Mutating a nanobody against catechol 2,3-dioxygenase

The target is catechol 2,3-dioxygenase from Pseudonocardiaceae: MAQAPLLDGIHHLKLPVTDIQRSLAWYESRLGYATMTEFVEDGVLMGIAMGHPNGGPGMAIRLDPARAAAAAGFDYFAIGVPGKDAIDALADHLTSMGETHDGVHRTPVGWVLLGAHDPDGHEIRFYTVPLELPNGA

The starting nanobody binder, numbered sequentially: QVQLVESGGGLVQAGGSLRLSCGASGTISSIWWNGWYRQASGKQRELVASIFNNGNTNYADSVKGRFTISRDNAKNTVYLQMNSLKPEDTAVYYCKATILRGFRLRGYWGQGTQVTVSS

A model of the two together, with the target as the first chain:
Amino acid sequence: MAQAPLLDGIHHLKLPVTDIQRSLAWYESRLGYATMTEFVEDGVLMGIAMGHPNGGPGMAIRLDPARAAAAAGFDYFAIGVPGKDAIDALADHLTSMGETHDGVHRTPVGWVLLGAHDPDGHEIRFYTVPLELPNGA
Amino acid sequence: QVQLVESGGGLVQAGGSLRLSCGASGTISSIWWNGWYRQASGKQRELVASIFNNGNTNYADSVKGRFTISRDNAKNTVYLQMNSLKPEDTAVYYCKATILRGFRLRGYWGQGTQVTVSS
């Protein structure tokens, strides 16, 4: 088998947004993300890289209204969720925050939460992954 | 390579105090987030306290006012000071560190330390 290029996975994701502070507040309250780094260009906040305490690639939001409009409605990526109880809890949490969605559904690769959208209309899908537990749990 | 080792657990009388420690070795200067979790027998693991690298802390309602998380950057150690302990605090306590590699984050867990609170 030919040697594949040496890659180290997805470094980060990037989302175009129309309002950085609105989007940050949404990802904080709905998904538990928090600021890692701000990007200031000529005194103007142009982006924020966010992380999640449970790990994974960082997610950047970048002020770019034209691309935010162009990207709306498509689910470019999905976020993993550690098991059925966690994805049900996420669905309940989103509902309690007033978010509409299409609920949790069985798929060939596990369970999926469909139809959640960020403030710019980007659909974010969530798929279950197997639980990772410490030894002895 | 990162290893986390908890210590400070044990048997304690209700109303007593314990201080848990979590020592980290490896790429410690990039720790973005630390958490203490607990898991009582037959229950799901729950986050009880967390601290970001900027010093911001969060606590579960069940421990607020009784538990304090702190970091010692010089020793690469995270502490959980547990005061006014109750029998319902009995659990295995796990530390977690979430470490930056570029803009990726990776979580590491300790092996756990038992805390038992007798009435």

Every structure and outcome here is a computed prediction, with nothing measured in a lab.

Q: The binder's Arg104, in CDR3, forms a salt bridge with target Asp8 and touches Ile10 and His11. Would R104H make the complex more or less stable?

A: About equally stable, by prediction, so the starting design stays. Histidine gives up the salt bridge but hydrogen-bonds to the target backbone at Ile10 and His11 and meets Gly56 and Pro57, which may compensate.

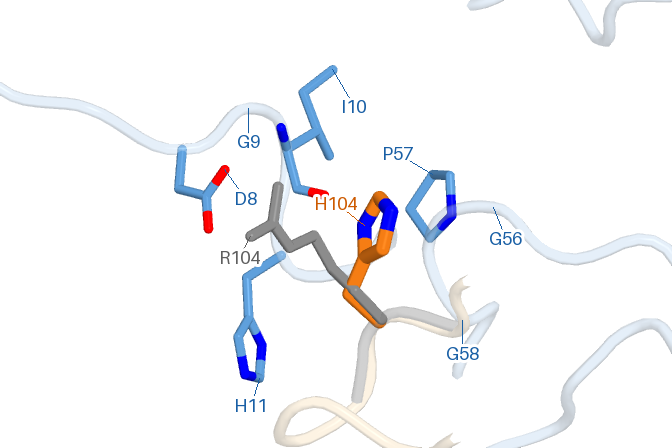
R104H near target Asp8, Ile10 and His11, with the old side chain gray, the new one orange and target residues blue. The close-ups each come from a single predicted structure, whose polar contacts are dashed; the description keeps to bonds found in a majority of the models.

Q: Binder Leu100 and Leu105 both touch target Met36, and Leu105 also reaches Gly51, His52 and Gly55. Which direction does binding move with L100N and L105H?

A: Sharply downward in the prediction, and neither is kept. The binder has no reliable placement. Two polar replacements may suit the greasy methionine poorly, though their effects cannot be separated.

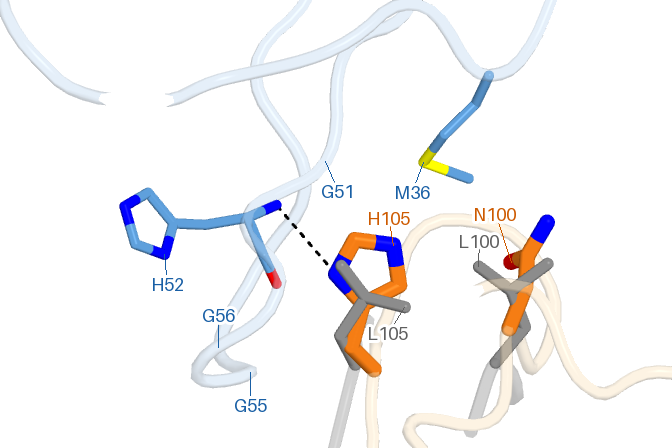
L105H and L100N near target Met36, Gly51 and His52.

Q: Binder Thr98 hydrogen-bonds to the backbone of target Pro53, Leu100 touches target Met36, and Phe103 lies among target His11, His12, Phe39 and Ala49. Is T98R with L100I and F103W a gain, a loss or neutral?

A: A large predicted loss, so all are dropped. No convincing complex emerges. The bulkier arginine and tryptophan could be crowding their sites.

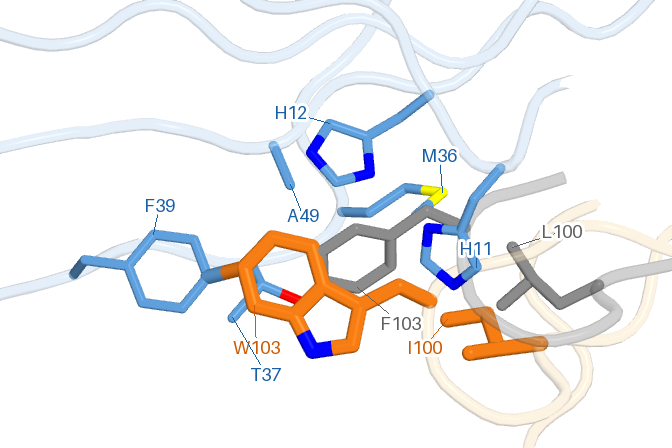
F103W and L100I near target His11, His12, Met36 and Phe39.

Q: Binder Leu100 rests against target Met36. Is L100T good or bad for binding?

A: Good, by prediction, and this becomes the best design so far. Threonine only grazes Met36, while binder Phe103 now reaches it and Leu105 loses target His52. A shorter side chain may leave the phenyl ring room to settle against the methionine.

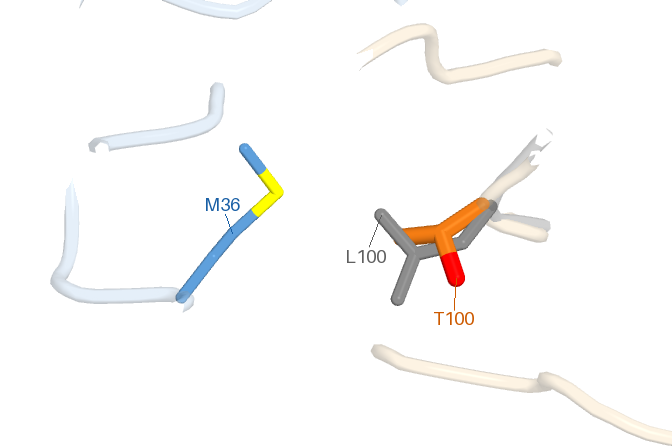
L100T beside target Met36.

Q: In CDR1, binder Trp32 covers target Ala34, Met36 and Gly51 through Pro53, and Trp33 also touches that proline. True or false: W32T with W33V weakens binding?

A: True, predicted binding is far weaker, and both tryptophans stay. The variant finds no dependable position, probably because small side chains cannot replace such broad ring surfaces.

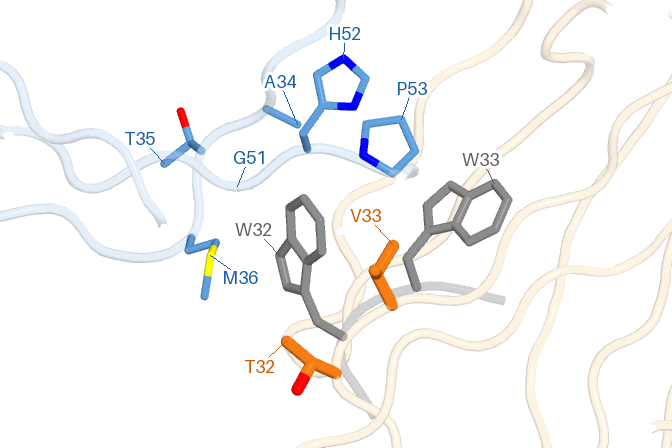
W32T and W33V near target Ala34, Met36 and Pro53.

Q: Binder Phe103 sits among target His11, His12, Met36, Phe39 and Ala49, while Leu105 touches target Met36, Gly51 and Gly55. Would F103L with L105P make the complex more or less stable?

A: Less stable as modelled, so neither is kept. Leu103 loses Met36, Phe39 and a hydrogen bond to His11, while Pro105 retains the backbone bond to target Gly56. Leucine may be too small to span the site, though proline could share the blame.

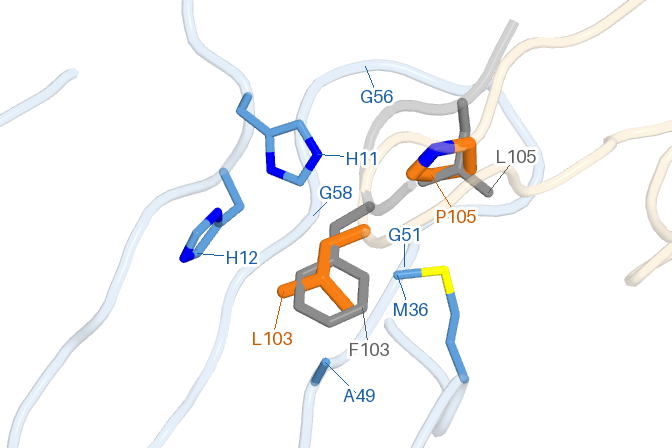
F103L and L105P near target His11, Met36 and Gly56.

Q: Binder Thr98 bonds to the backbone of target Pro53, and Arg104 pairs with target Asp8. Which way does binding move with T98I and R104T?

A: Steeply downward, the prediction says, and both are discarded. The binding arrangement becomes uncertain. Since histidine is tolerated at 104, losing the salt bridge seems an incomplete explanation, and the missing hydroxyl at 98 may matter.

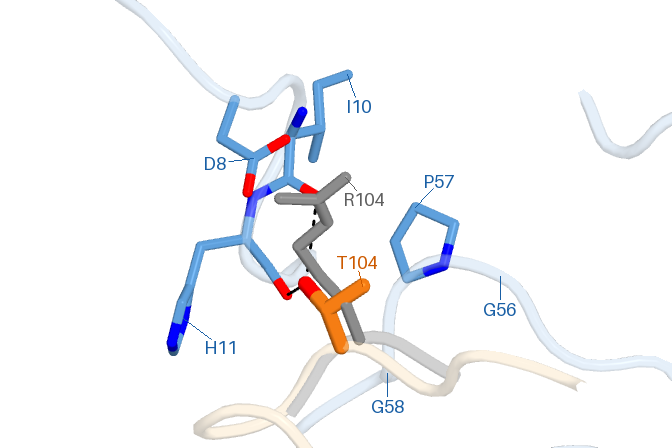
R104T near target Asp8, Ile10 and His11.

Q: Binder Phe103, Arg104 and Leu105 contact target His11, Asp8 and Met36 respectively, among others. Is F103I with R104L and L105E a gain, a loss or neutral?

A: A heavy predicted loss, leaving L100T the only mutation carried. No trustworthy contacts can be read. Removing the ring, losing the positive charge and burying an acid are all plausible costs.

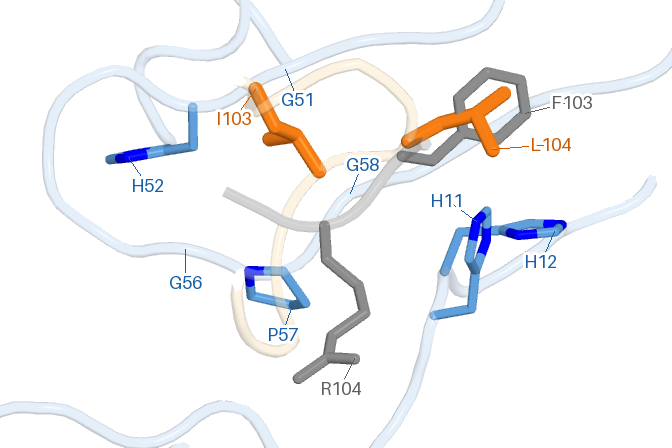
F103I and R104L near target His11, His12 and Pro57.

Q: Binder Leu105 lies against target Met36, Gly51 and Gly55, while Gly107 has no lasting contact. Is L105T with G107P good or bad for binding?

A: Good in the prediction, and both join L100T in the best design so far. Thr105 hydrogen-bonds to the target backbone at His52 and Gly55, and Pro107 rests on target Asn54. A small hydroxyl seems to suit this loop's available backbone, and proline may stiffen CDR3, but neither can be credited alone.

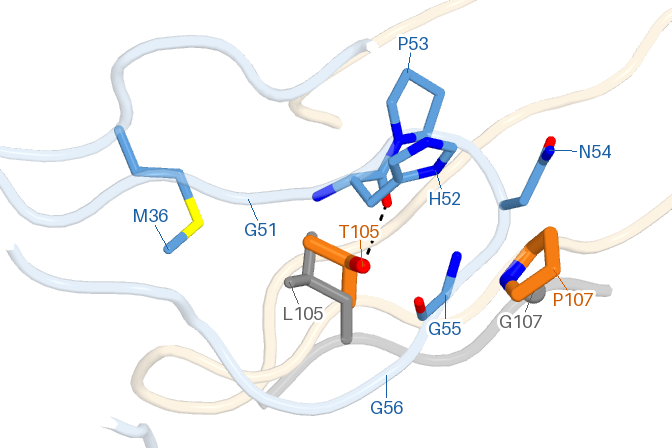
L105T and G107P near target His52, Asn54 and Gly55.

Q: Binder Arg101 forms a salt bridge with target Asp8, Phe103 fills the site by target Phe39, and Thr105 bonds to the target backbone. True or false: R101L with F103D and T105V weakens binding?

A: True, it is expected to be much weaker, and none is kept. The binder cannot be placed with confidence, perhaps because a salt bridge, a ring and a bonding hydroxyl disappear together.

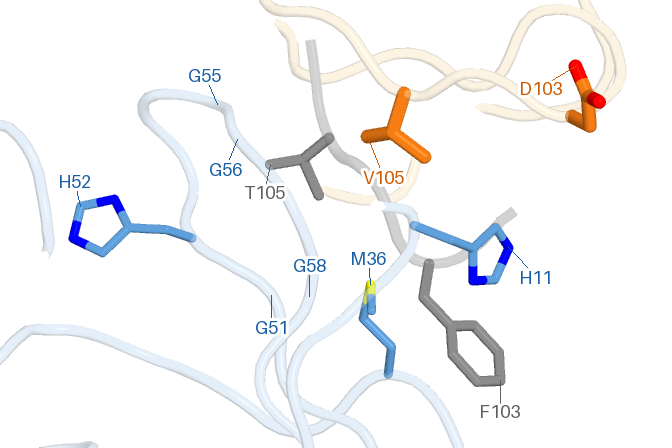
F103D and T105V, laid onto the earlier design's pose, near target His11, Met36 and His52.

Q: Binder Thr98, Arg101 and Pro107 engage target Pro53, Asp8 and Asn54 respectively. Would T98V, R101Y and P107L together make the complex more or less stable?

A: Far less stable as computed, so all are dropped. Val98 touches Pro53 without the hydrogen bond, Tyr101 loses the salt bridge, and Leu107 meets target Asn54 and Gly55. Binder Arg106 picks up Asp8, but Phe103 and Thr105 lose bonds to the target backbone, suggesting that CDR3 sits less well.

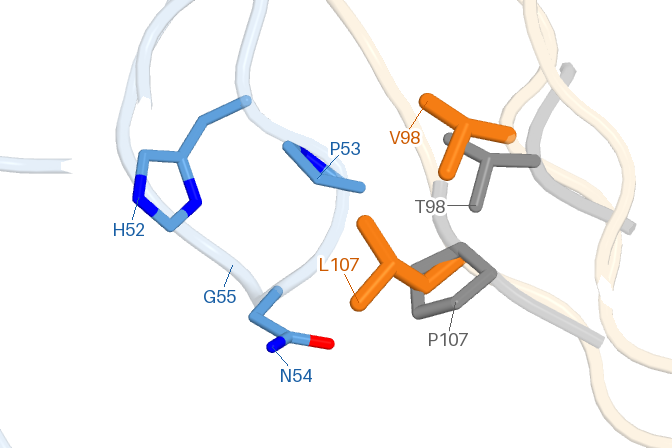
P107L and T98V near target Pro53, Asn54 and Gly55.

Q: Binder Thr98 both touches target Pro53 and bonds to its backbone. Which direction does binding move with T98D alone?

A: Far downward, by prediction, so threonine stays. No clear binding mode remains. Threonine can donate a hydrogen bond to the proline's carbonyl oxygen, whereas charged aspartate cannot and probably repels it.

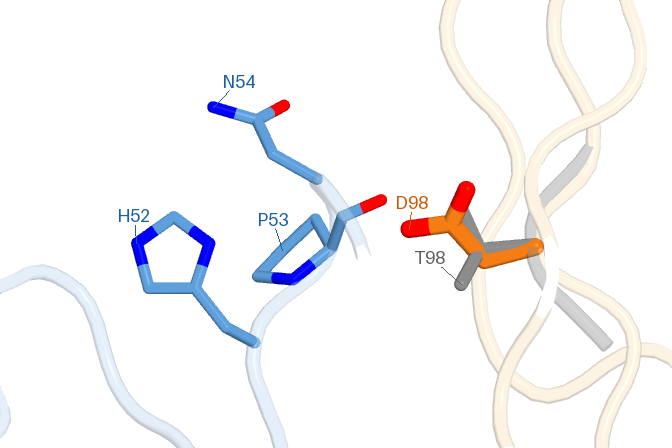
T98D, laid onto the earlier design's pose, near target His52, Pro53 and Asn54.

Q: Binder Trp33 touches target Pro53, binder Asn56 in CDR2 has no steady partner, and Arg106 skims target Gly55. Is W33F with N56K and R106V a gain, a loss or neutral?

A: A predicted gain, and all three enter the best design so far. Their own contacts are essentially unchanged, but binder Phe52 now touches Pro53, Lys96 bonds to its backbone, and Thr100 settles against target Met36. The neighbors may fit more snugly, though which mutation is responsible is unclear.

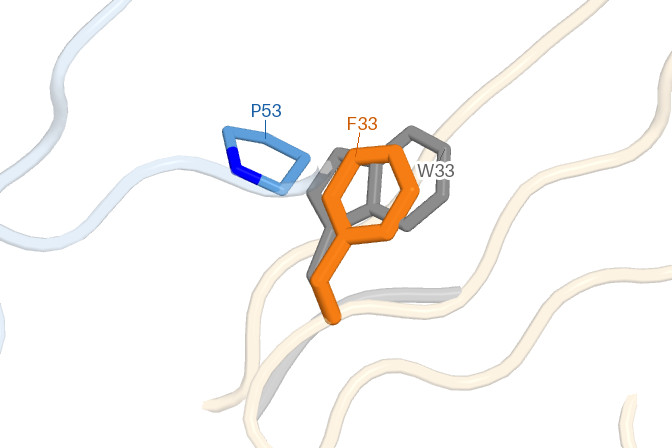
W33F beside target Pro53.

Q: Binder Thr105 hydrogen-bonds to the target backbone at His52 and Gly56. Is T105D good or bad for binding?

A: Very bad in the prediction, and it is discarded. The binder's position is unresolved. As at 98, an acid probably fares badly where a neutral hydroxyl sits close to backbone carbonyls.

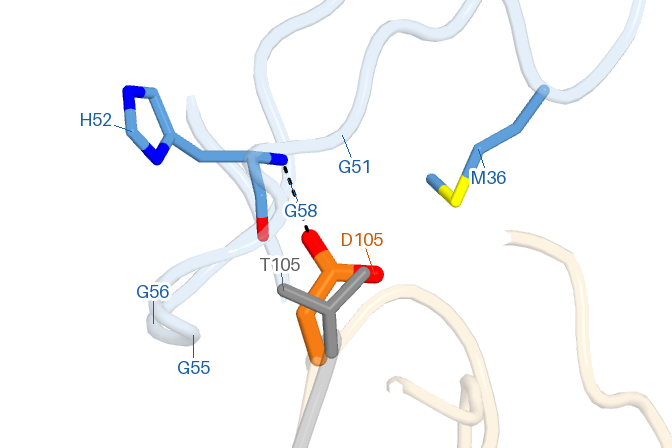
T105D near target His52, Gly55 and Gly56.

Q: Binder Phe33 leans on target Pro53. True or false: F33I weakens binding?

A: True, modelled binding is weaker, so phenylalanine stays. Isoleucine still touches Pro53, but binder Trp32 and Phe52 let go of it, and Trp32 loses a bond to the backbone of target Thr35. A ring at 33 may organize its aromatic neighbors.

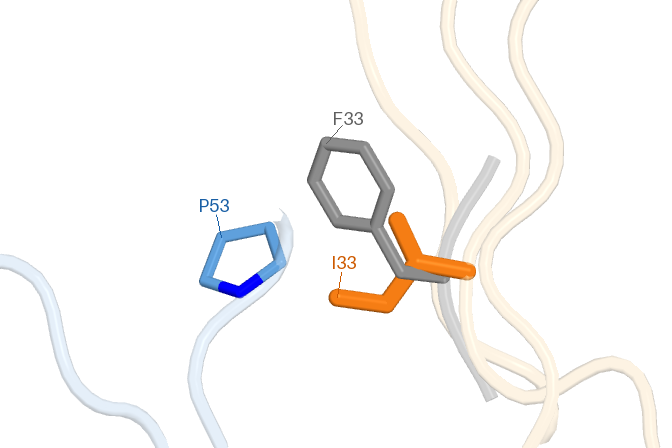
F33I beside target Pro53.

Q: Binder Phe52 touches target Ala34 and Pro53, Arg101 pairs with target Asp8, and Phe103 reaches from target His11 to Met36. Would F52Y, R101Y and F103Y together make the complex more or less stable?

A: Less stable, by prediction, and none is kept. Tyr52 preserves its contacts, but Tyr103 loses Met36 and the hydrogen bond to His11. Neither Tyr101 nor binder Arg104 forms a salt bridge with Asp8, which may add to the cost.

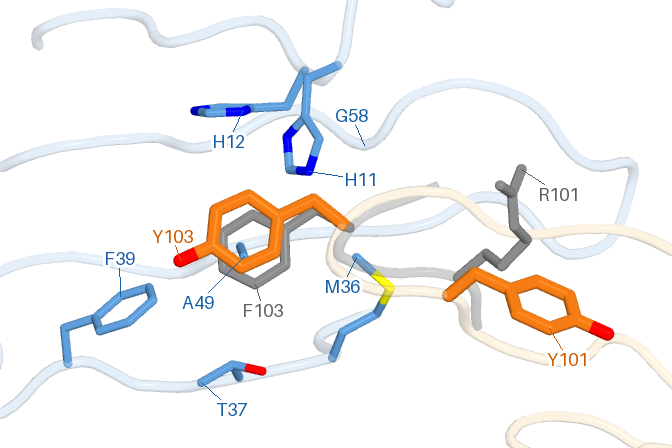
F103Y and R101Y near target His11, Met36 and Phe39.

Q: Binder Val106 only brushes target Gly55. Which way does binding move with V106I?

A: Nowhere; predicted binding stays about flat, and valine remains. Isoleucine makes the same glancing contact, so its extra carbon probably has little to press against.

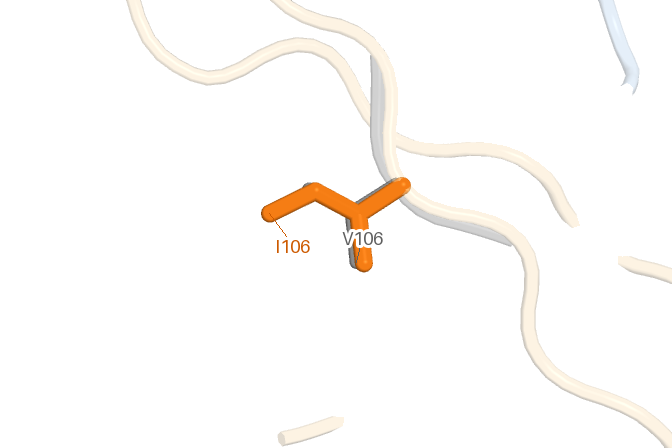
V106I, with no target residue close enough to draw.

Q: Binder Lys96 touches target Pro53 and hydrogen-bonds to it and to Asn54, while Pro107 lies on target Asn54 and Gly55. Is K96R with P107L a gain, a loss or neutral?

A: A large predicted loss, so both are dropped. Arg96 keeps the hydrogen bonds but loses the packing, Leu107 loses Gly55, and binder Thr100 leaves target Met36, while Thr105 gains contacts. These modest shifts do not explain so large a fall.

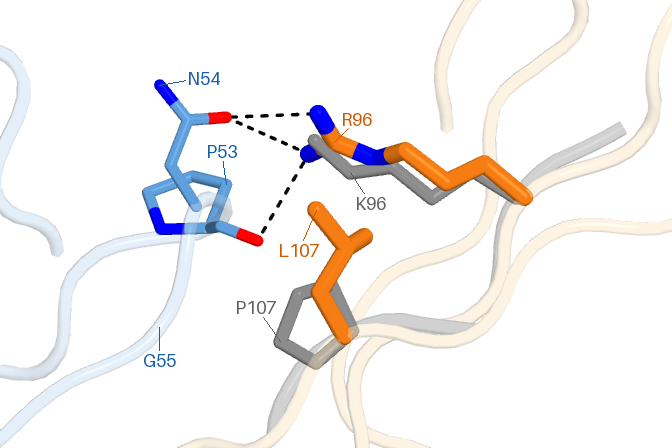
K96R and P107L near target Pro53, Asn54 and Gly55.

The best design overall carries W33F, N56K, L100T, L105T, R106V and G107P. It has a confidently modelled interface and is predicted to bind far better than the start.

Its sequence is: QVQLVESGGGLVQAGGSLRLSCGASGTISSIWFNGWYRQASGKQRELVASIFNNGKTNYADSVKGRFTISRDNAKNTVYLQMNSLKPEDTAVYYCKATITRGFRTVPYWGQGTQVTVSS

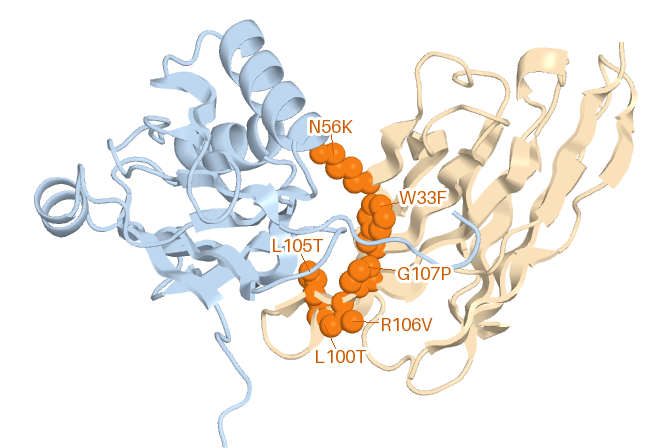
The whole final complex, with the target pale blue, the binder pale orange and side chains that differ from the start as orange spheres.

The predictions favor a binder that surrounds the target's loop from His52 to Gly56 with rings and hydrogen-bond donors. Binder Trp32, Phe33 and Phe52 gather around target Pro53, and a ring serves better than isoleucine at 33. Binder Lys96, Thr98 and Thr105 bond to the loop's backbone, with Pro107 resting alongside.

Beside that loop, they favor phenylalanine at binder position 103, spanning target His11, His12, Met36, Phe39 and Ala49, and threonine over leucine at 100. Binder Arg101 and Arg104 pair with target Asp8, although histidine does about as well at 104. Binder positions 56 and 106 make little or no contact.

The clearest thing to avoid is aspartate at binder position 98 or 105, since either alone sharply lowers predicted binding. Replacing Trp32, Phe103 or Pro107 also looks risky, though that evidence comes only from mutations made in combination.